Target, alkylmercury lyase from Actinomycetota: MNEIDSEVRVEIYRHFVDAGVAPTYLDIAQAVHVDPADALAAFRRLADDHVIVLAPGSTYIWMANPFSAMPTDFTVRAGGRQWWGNCIWDALGIVALLGEDAEVSTSCPDCGESLTVSVVDGRVGHDHRVVHYSIPAARWWDDIGAT

Starting nanobody, numbered sequentially along the chain: QVQLVESGGGLVQAGDSLRLSCAASGRTDSILTMAWFRQAPGKEREFVAAILLSLDLPYYADSVRGRFTISKDNAKNTVNLRMNSLKSEDTAIYYCAASRRQPIKKVYEPDFYDYWGQGTQVTVSS

A model of the two together, with the target as the first chain:
Amino acid sequence: MNEIDSEVRVEIYRHFVDAGVAPTYLDIAQAVHVDPADALAAFRRLADDHVIVLAPGSTYIWMANPFSAMPTDFTVRAGGRQWWGNCIWDALGIVALLGEDAEVSTSCPDCGESLTVSVVDGRVGHDHRVVHYSIPAARWWDDIGAT
Amino acid sequence: QVQLVESGGGLVQAGDSLRLSCAASGRTDSILTMAWFRQAPGKEREFVAAILLSLDLPYYADSVRGRFTISKDNAKNTVNLRMNSLKSEDTAIYYCAASRRQPIKKVYEPDFYDYWGQGTQVTVSS
Repeated sequence: MNEIDSEVRVEIYRHFVDAGVAPTYLDIAQAVHVDPADALAAFRRLADDHVIVLAPGSTYIWMANPFSAMPTDFTVRAGGRQWWGNCIWDALGIVALLGEDAEVSTSCPDCGESLTVSVVDGRVGHDHRVVHYSIPAARWWDDIGAT
Repeated sequence: QVQLVESGGGLVQAGDSLRLSCAASGRTDSILTMAWFRQAPGKEREFVAAILLSLDLPYYADSVRGRFTISKDNAKNTVNLRMNSLKSEDTAIYYCAASRRQPIKKVYEPDFYDYWGQGTQVTVSS
């Protein structure tokens, strides 16, 4: 990965955290101080490397793991902002990137029921209760997912 | 509960390359970010590089970008710093650091890191 691609990757994630939405390649060009053509080329290289997913036939980011650019059934809320992941593991990865306490909400598309878990100091609780375990968020959900 | 041990320091000539390693042991499953900082005599500790482990996402200080490469080796539970084109200004004690968090905006800050190694000396003679 060349130097510009690394800086572009970092700025993509910073933009998701700060703005709650995906950046355009023009947003990145301005933030990283490169020509728009170079930022767009970096987007395409990152997509070719499967680091991000661009919408088909476009320059718009659909996904930059763990973030979804579009609303999903997996919502993270912290500090009056919200973000979306494509699965519970993505949602926990977003919390880890935020570095602050958050709530993760999921809903069943078939029945409409929802579940909200709190993540406090890297630990997961259920039903708005906080349970302190010394387990990394991603690893905890890996164990659950394996069952 | 996490211990970090650096290795690979030494005395080299300007223009040489060197590879530092940081081995993590203990409750390493809780570690999400690892970094290198350095401190030259009479100066404050400065950020060199970091890697967000789950994303394999590297960060670099401007002074080392293009010369240094941070990488992880999950099989060895190790983070490496390959240092190319070394300059006398790179002379410092290099510290490995680790955090249970990965906030992308605080990677540069020493206070973000929960665990620190003892450091390894790198000396670049001109």

All structures and effects described here were predicted, and none was measured.

## L57Y and R101K

The starting nanobody was the first reference. Its Leu57, in CDR2, packed against target Arg9, Val10 and Tyr13, while Arg101, in CDR3, had no steady contact. The call for L57Y with R101K was a steep drop in predicted binding. The variant could not be placed reliably. Tyrosine may have been too bulky against this target helix, although the replacements were not separated.

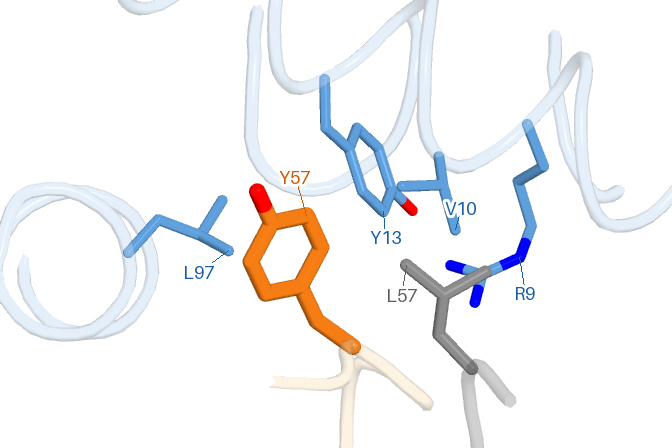
L57Y near target Arg9, Val10, Tyr13 and Leu97, with the old side chain gray, the new one orange and target residues blue. Dashes in these pictures mark polar contacts in a single prediction; the text counts only contacts that most of the models share.

## Q102F and I104W

In CDR3, Gln102 lay against target Ala96 and Leu97, and Ile104 against target Tyr13 and Val17. Together, Q102F and I104W greatly weakened predicted binding. No dependable pose emerged, and either large ring could have crowded the interface.

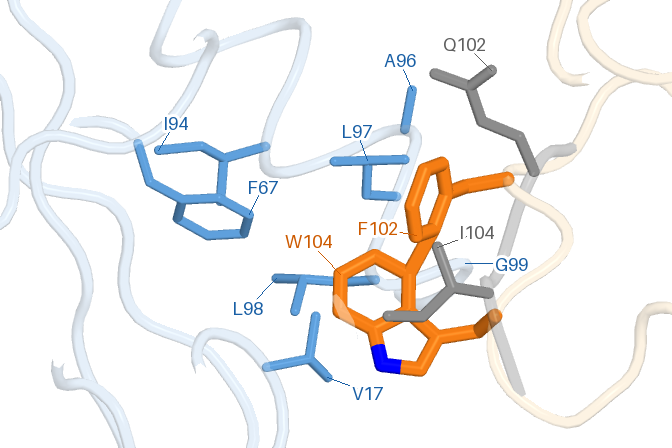
Q102F and I104W overlaid on the reference pose, near target Val17, Ala96 and Leu97.

## D29S and I104L

D29S changed a CDR1 residue without steady contacts, and I104L changed the one touching target Tyr13 and Val17. With both made, the binder was expected to grip more loosely than the reference. Ser29 stayed unengaged. Leu104 kept target Tyr13, lost Val17, and gained Arg14 and Leu97, including a backbone hydrogen bond to Leu97. These contacts did not explain the decline.

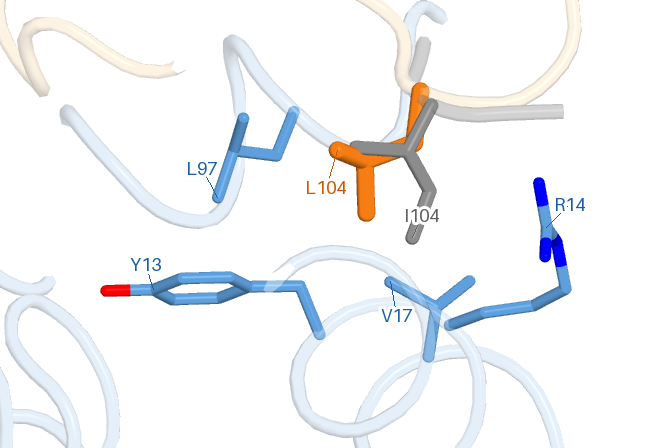
I104L near target Tyr13, Arg14, Val17 and Leu97.

## L55S

Leu55, in CDR2, packed against target Tyr13 and Leu97 and formed a backbone hydrogen bond to target Arg9. L55S was computed to be highly unfavorable, and the binding geometry became uncertain. Serine could in principle keep a backbone bond, so the likelier loss was hydrophobic packing.

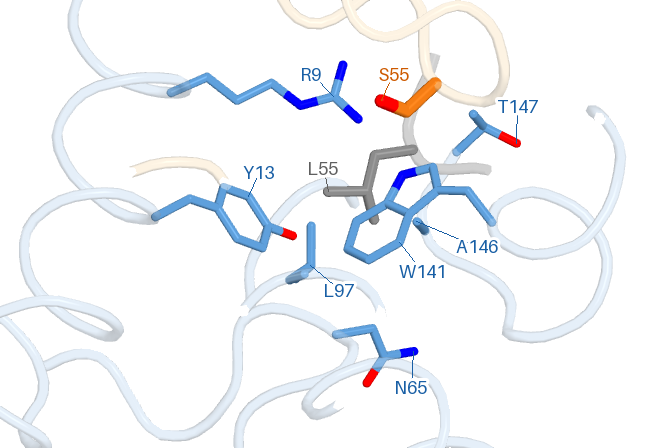
L55S near target Arg9, Tyr13 and Leu97.

## P103I

Pro103, in CDR3, rested on target Gly99. For P103I, the call was a large rise in predicted binding, and this variant became the reference. Ile103 still touched Gly99, but the pose shifted: binder Ile104 gained target Leu97, while binder Gln102 lost target Ala96. Removing the proline ring may have let the loop settle more closely.

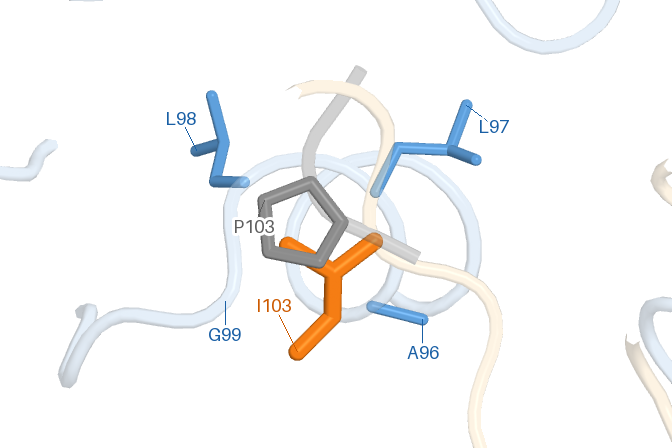
P103I near target Ala96, Leu97, Leu98 and Gly99.

## S54Y

Ser54, in CDR2, had no steady target contact. S54Y left predicted binding essentially as it was and was not retained. Tyr54 reached target Trp140 and the pose shifted, but the added aromatic contact brought no evident net gain.

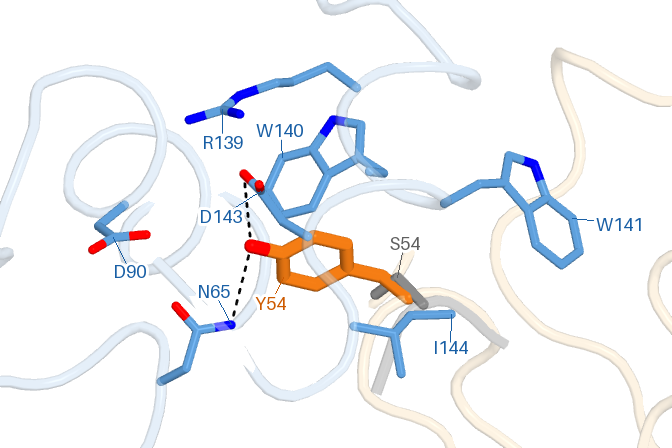
S54Y near target Asn65, Trp140 and Trp141.

## L32V and I104W

Leu32, in CDR1, lacked steady contacts, whereas Ile104 now packed against target Tyr13 and Leu97, with a backbone hydrogen bond to the latter. Once L32V and I104W were made, the modelled grip was far looser than that of the reference. No reliable pose was found. This second loss with Trp104 suggested that the ring was too large, though neither variant isolated it.

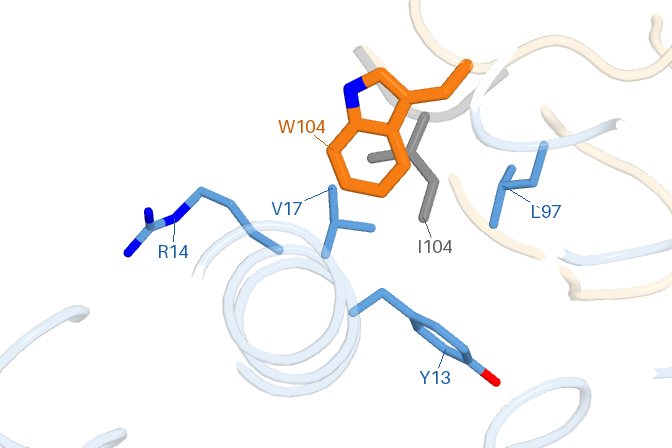
I104W near target Tyr13, Arg14, Val17 and Leu97.

## S54R and L57V

Ser54 was unengaged, and Leu57 lay on target Arg9, Val10 and Tyr13. S54R with L57V was predicted to be strongly unfavorable. The binder's placement was unresolved. The shorter valine may have fallen short of the helix, but the added positive charge could also have contributed.

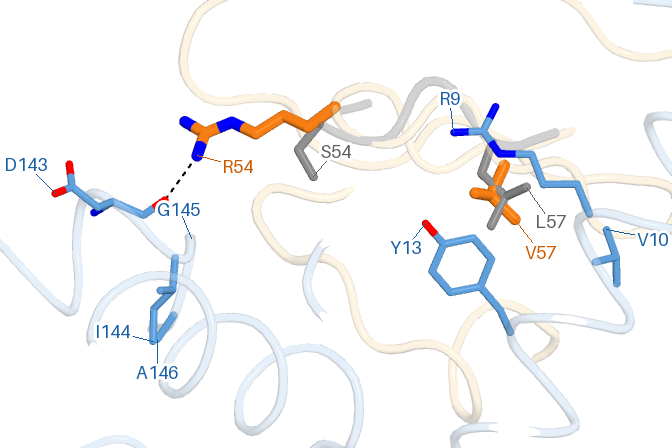
S54R and L57V near target Arg9, Val10, Tyr13 and Asp143.

## D29S and I104P

Asp29 had no steady partner, while Ile104 touched target Tyr13 and Leu97 and bonded to the Leu97 backbone. The call for D29S with I104P put predicted binding far down, with no trustworthy pose. Proline lacks an amide hydrogen and restricts the backbone, so it plausibly disrupted that bond. An effect of D29S could not be excluded.

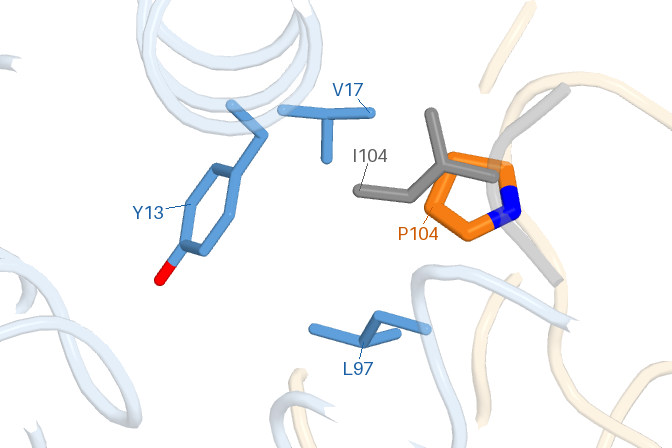
I104P overlaid on the reference pose, near target Tyr13, Val17 and Leu97.

## L55M and P58N

Leu55 contacted target Arg9, Tyr13 and Leu97, and Pro58, also in CDR2, only grazed target Ser6 and Val10. L55M with P58N strengthened predicted binding, and both were carried into the new reference. The two positions kept their contacts, but in a shifted pose binder Ile104 gained target Val17 and binder Lys105 packed against target Asp18. A flexible methionine or a less constrained backbone may have improved the seating; neither replacement was tested alone.

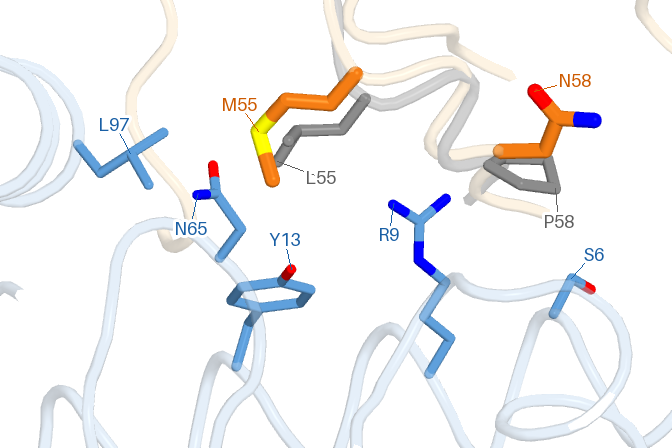
L55M and P58N near target Ser6, Arg9, Tyr13 and Leu97.

## L57S

Leu57 still covered target Arg9, Val10 and Tyr13. With L57S, the binder was expected to hold the target much more loosely than the reference did, and it could not be positioned with confidence. This single replacement suggested that a small polar side chain could not supply the nonpolar packing needed here.

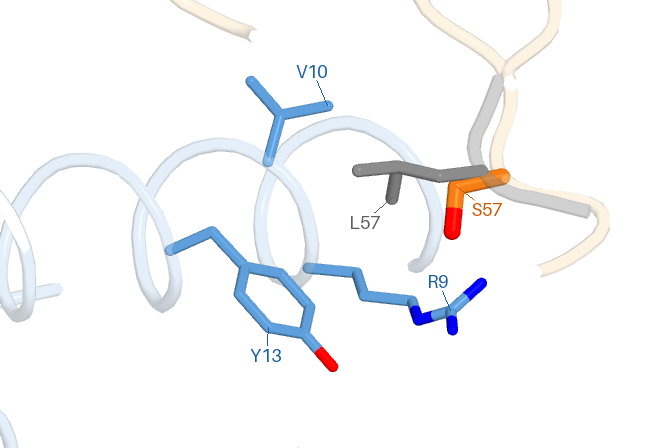
L57S overlaid on the reference pose, near target Arg9, Val10 and Tyr13.

## I104T

Ile104 now packed against target Tyr13, Arg14, Val17 and Leu97 and kept its backbone bond to Leu97. I104T was computed to be very unfavorable, leaving the pose in doubt. Threonine is branched like isoleucine but smaller and polar, and probably suited this largely hydrophobic patch poorly.

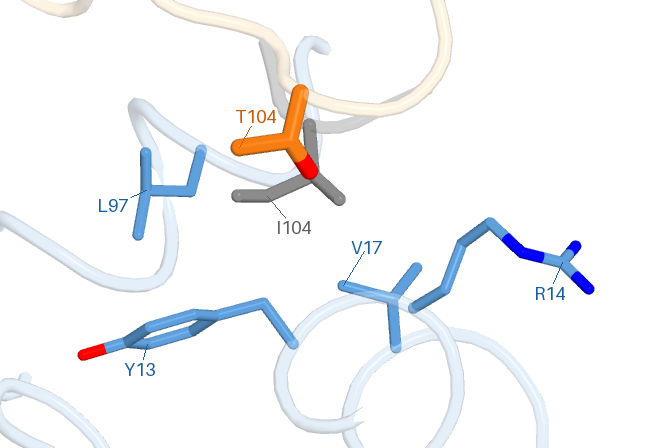
I104T overlaid on the reference pose, near target Tyr13, Arg14, Val17 and Leu97.

## L52W and M55W

In CDR2, Leu52 brushed target Leu97, while Met55 packed against target Tyr13 and Leu97 and hydrogen-bonded through backbone to Arg9. The call for L52W with M55W was a sharp fall in predicted binding. No clear binding mode remained, perhaps because two tryptophans overfilled the space around target Leu97.

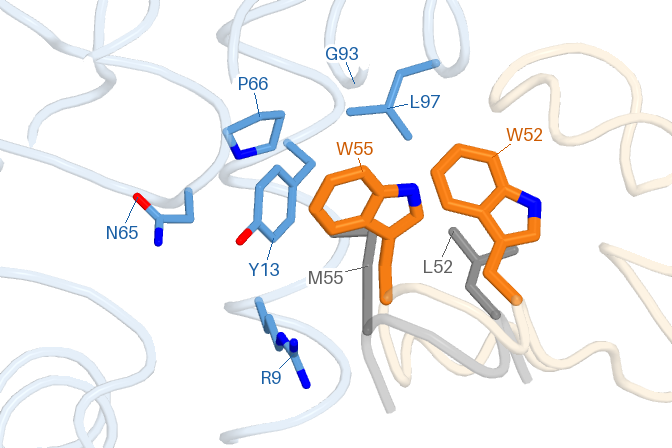
L52W and M55W near target Arg9, Tyr13 and Leu97.

## R27W and R101K

Neither Arg27, in CDR1, nor Arg101 touched the target steadily. R27W with R101K weakened predicted binding. The new residues were also unengaged, so direct contacts did not explain the result, although the pose shifted. An indirect effect on loop shape was possible.

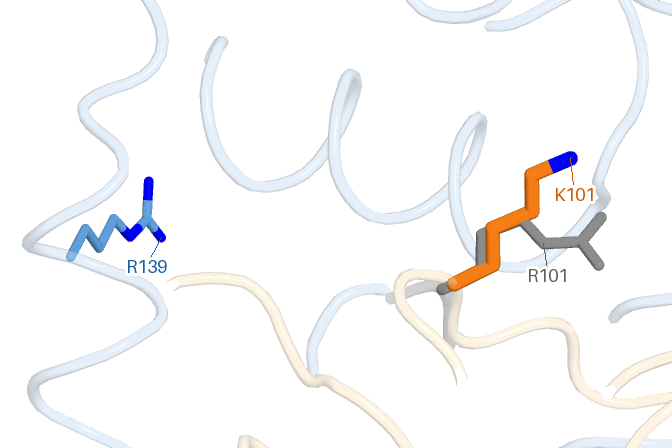
R101K near target Arg139.

## R100L and I104F

Arg100, in CDR3, had no steady contact, and Ile104 lay against target Tyr13, Arg14, Val17 and Leu97. After R100L and I104F, the expected grip was much looser than that of the reference. Leu100 remained unengaged. Phe104 kept the backbone bond but traded packing on target Val17 and Leu97 for Val10, and binder Lys105 lost its packing on target Asp18. The ring may have displaced the loop, though R100L could have shared in the shift.

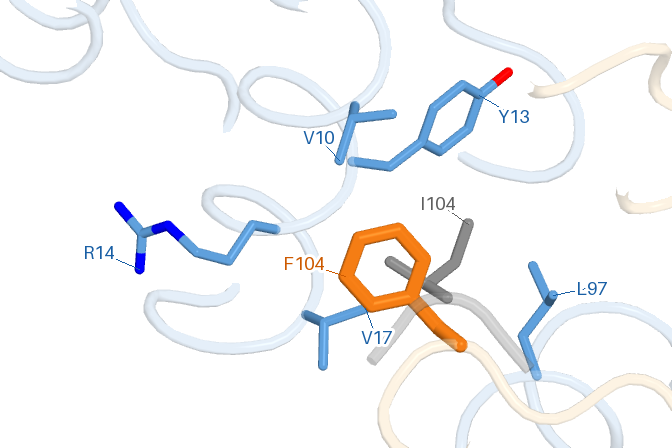
I104F near target Val10, Tyr13, Arg14, Val17 and Leu97.

## L32A and D56W

Leu32 had no steady target contact, and Asp56, in CDR2, formed a backbone hydrogen bond to target Arg9. L32A with D56W was modelled as highly unfavorable and gave no credible pose. Tryptophan may have distorted CDR2, or alanine may have removed internal support for the loops.

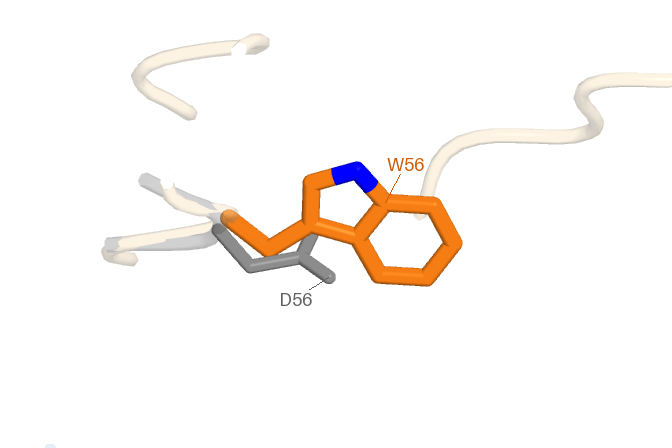
D56W overlaid on the reference pose, with no target residue close enough to be drawn.

## Q102D

Gln102 packed against target Leu97. For Q102D, the call was lower predicted binding. Asp102 kept that contact in a shifted pose, and its shorter, charged side chain was probably a poorer neighbor for leucine.

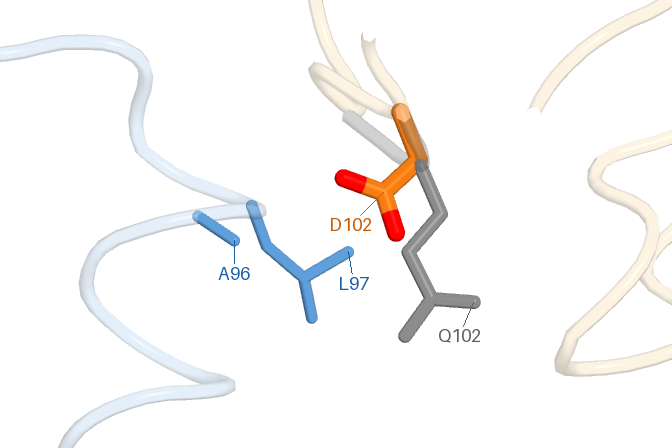
Q102D near target Ala96 and Leu97.

## L52W and Y59Q

Leu52 touched target Leu97 only lightly, and Tyr59, in CDR2, packed against target Val10. L52W with Y59Q severely weakened predicted binding, and the complex could not be modelled reliably. Crowding by tryptophan, loss of the aromatic contact, or both could have been responsible.

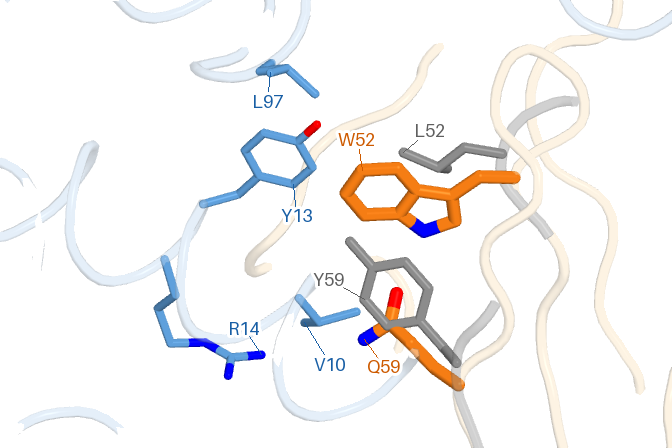
L52W and Y59Q near target Val10, Tyr13, Arg14 and Leu97.

## Final design and target preferences

The best design carried L55M, P58N and P103I. It had a confidently modelled interface and was predicted to bind far better than the starting nanobody.

Final sequence: QVQLVESGGGLVQAGDSLRLSCAASGRTDSILTMAWFRQAPGKEREFVAAILLSMDLNYYADSVRGRFTISKDNAKNTVNLRMNSLKSEDTAIYYCAASRRQIIKKVYEPDFYDYWGQGTQVTVSS

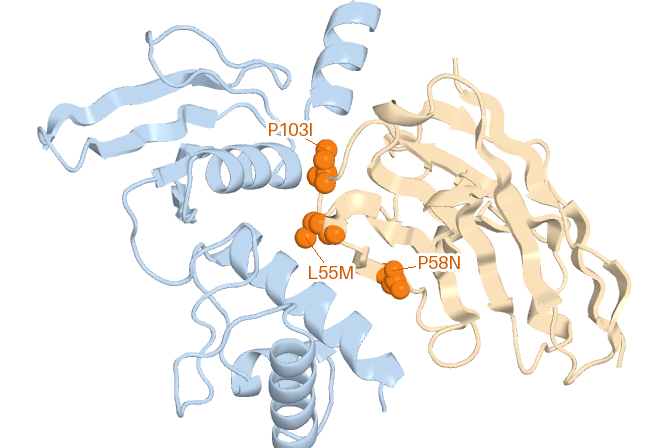
The final complex, with the target pale blue, the binder pale orange and side chains that differ from the start as orange spheres.

The predictions favored medium-sized hydrophobic side chains around target Tyr13 and Leu97: methionine or leucine at binder position 55, leucine at 57 and isoleucine at 104. Every variant that changed Leu57 or Ile104 was predicted to bind worse. Nearby, isoleucine was preferred to proline at 103, and glutamine to aspartate at 102.

The rest of the modelled interface included binder Tyr59 on target Val10 and backbone hydrogen bonds from binder positions 55 and 56 to target Arg9 and from 104 to target Leu97. Binder Arg65, in the framework, and Lys105 formed salt bridges with target Glu7 and Asp18, respectively, though neither was varied.

The predictions argued against small polar residues at binder positions 55, 57 and 104. Less directly, because the evidence came from paired replacements, they also disfavored large aromatic rings at those positions or at 52, and proline at 104.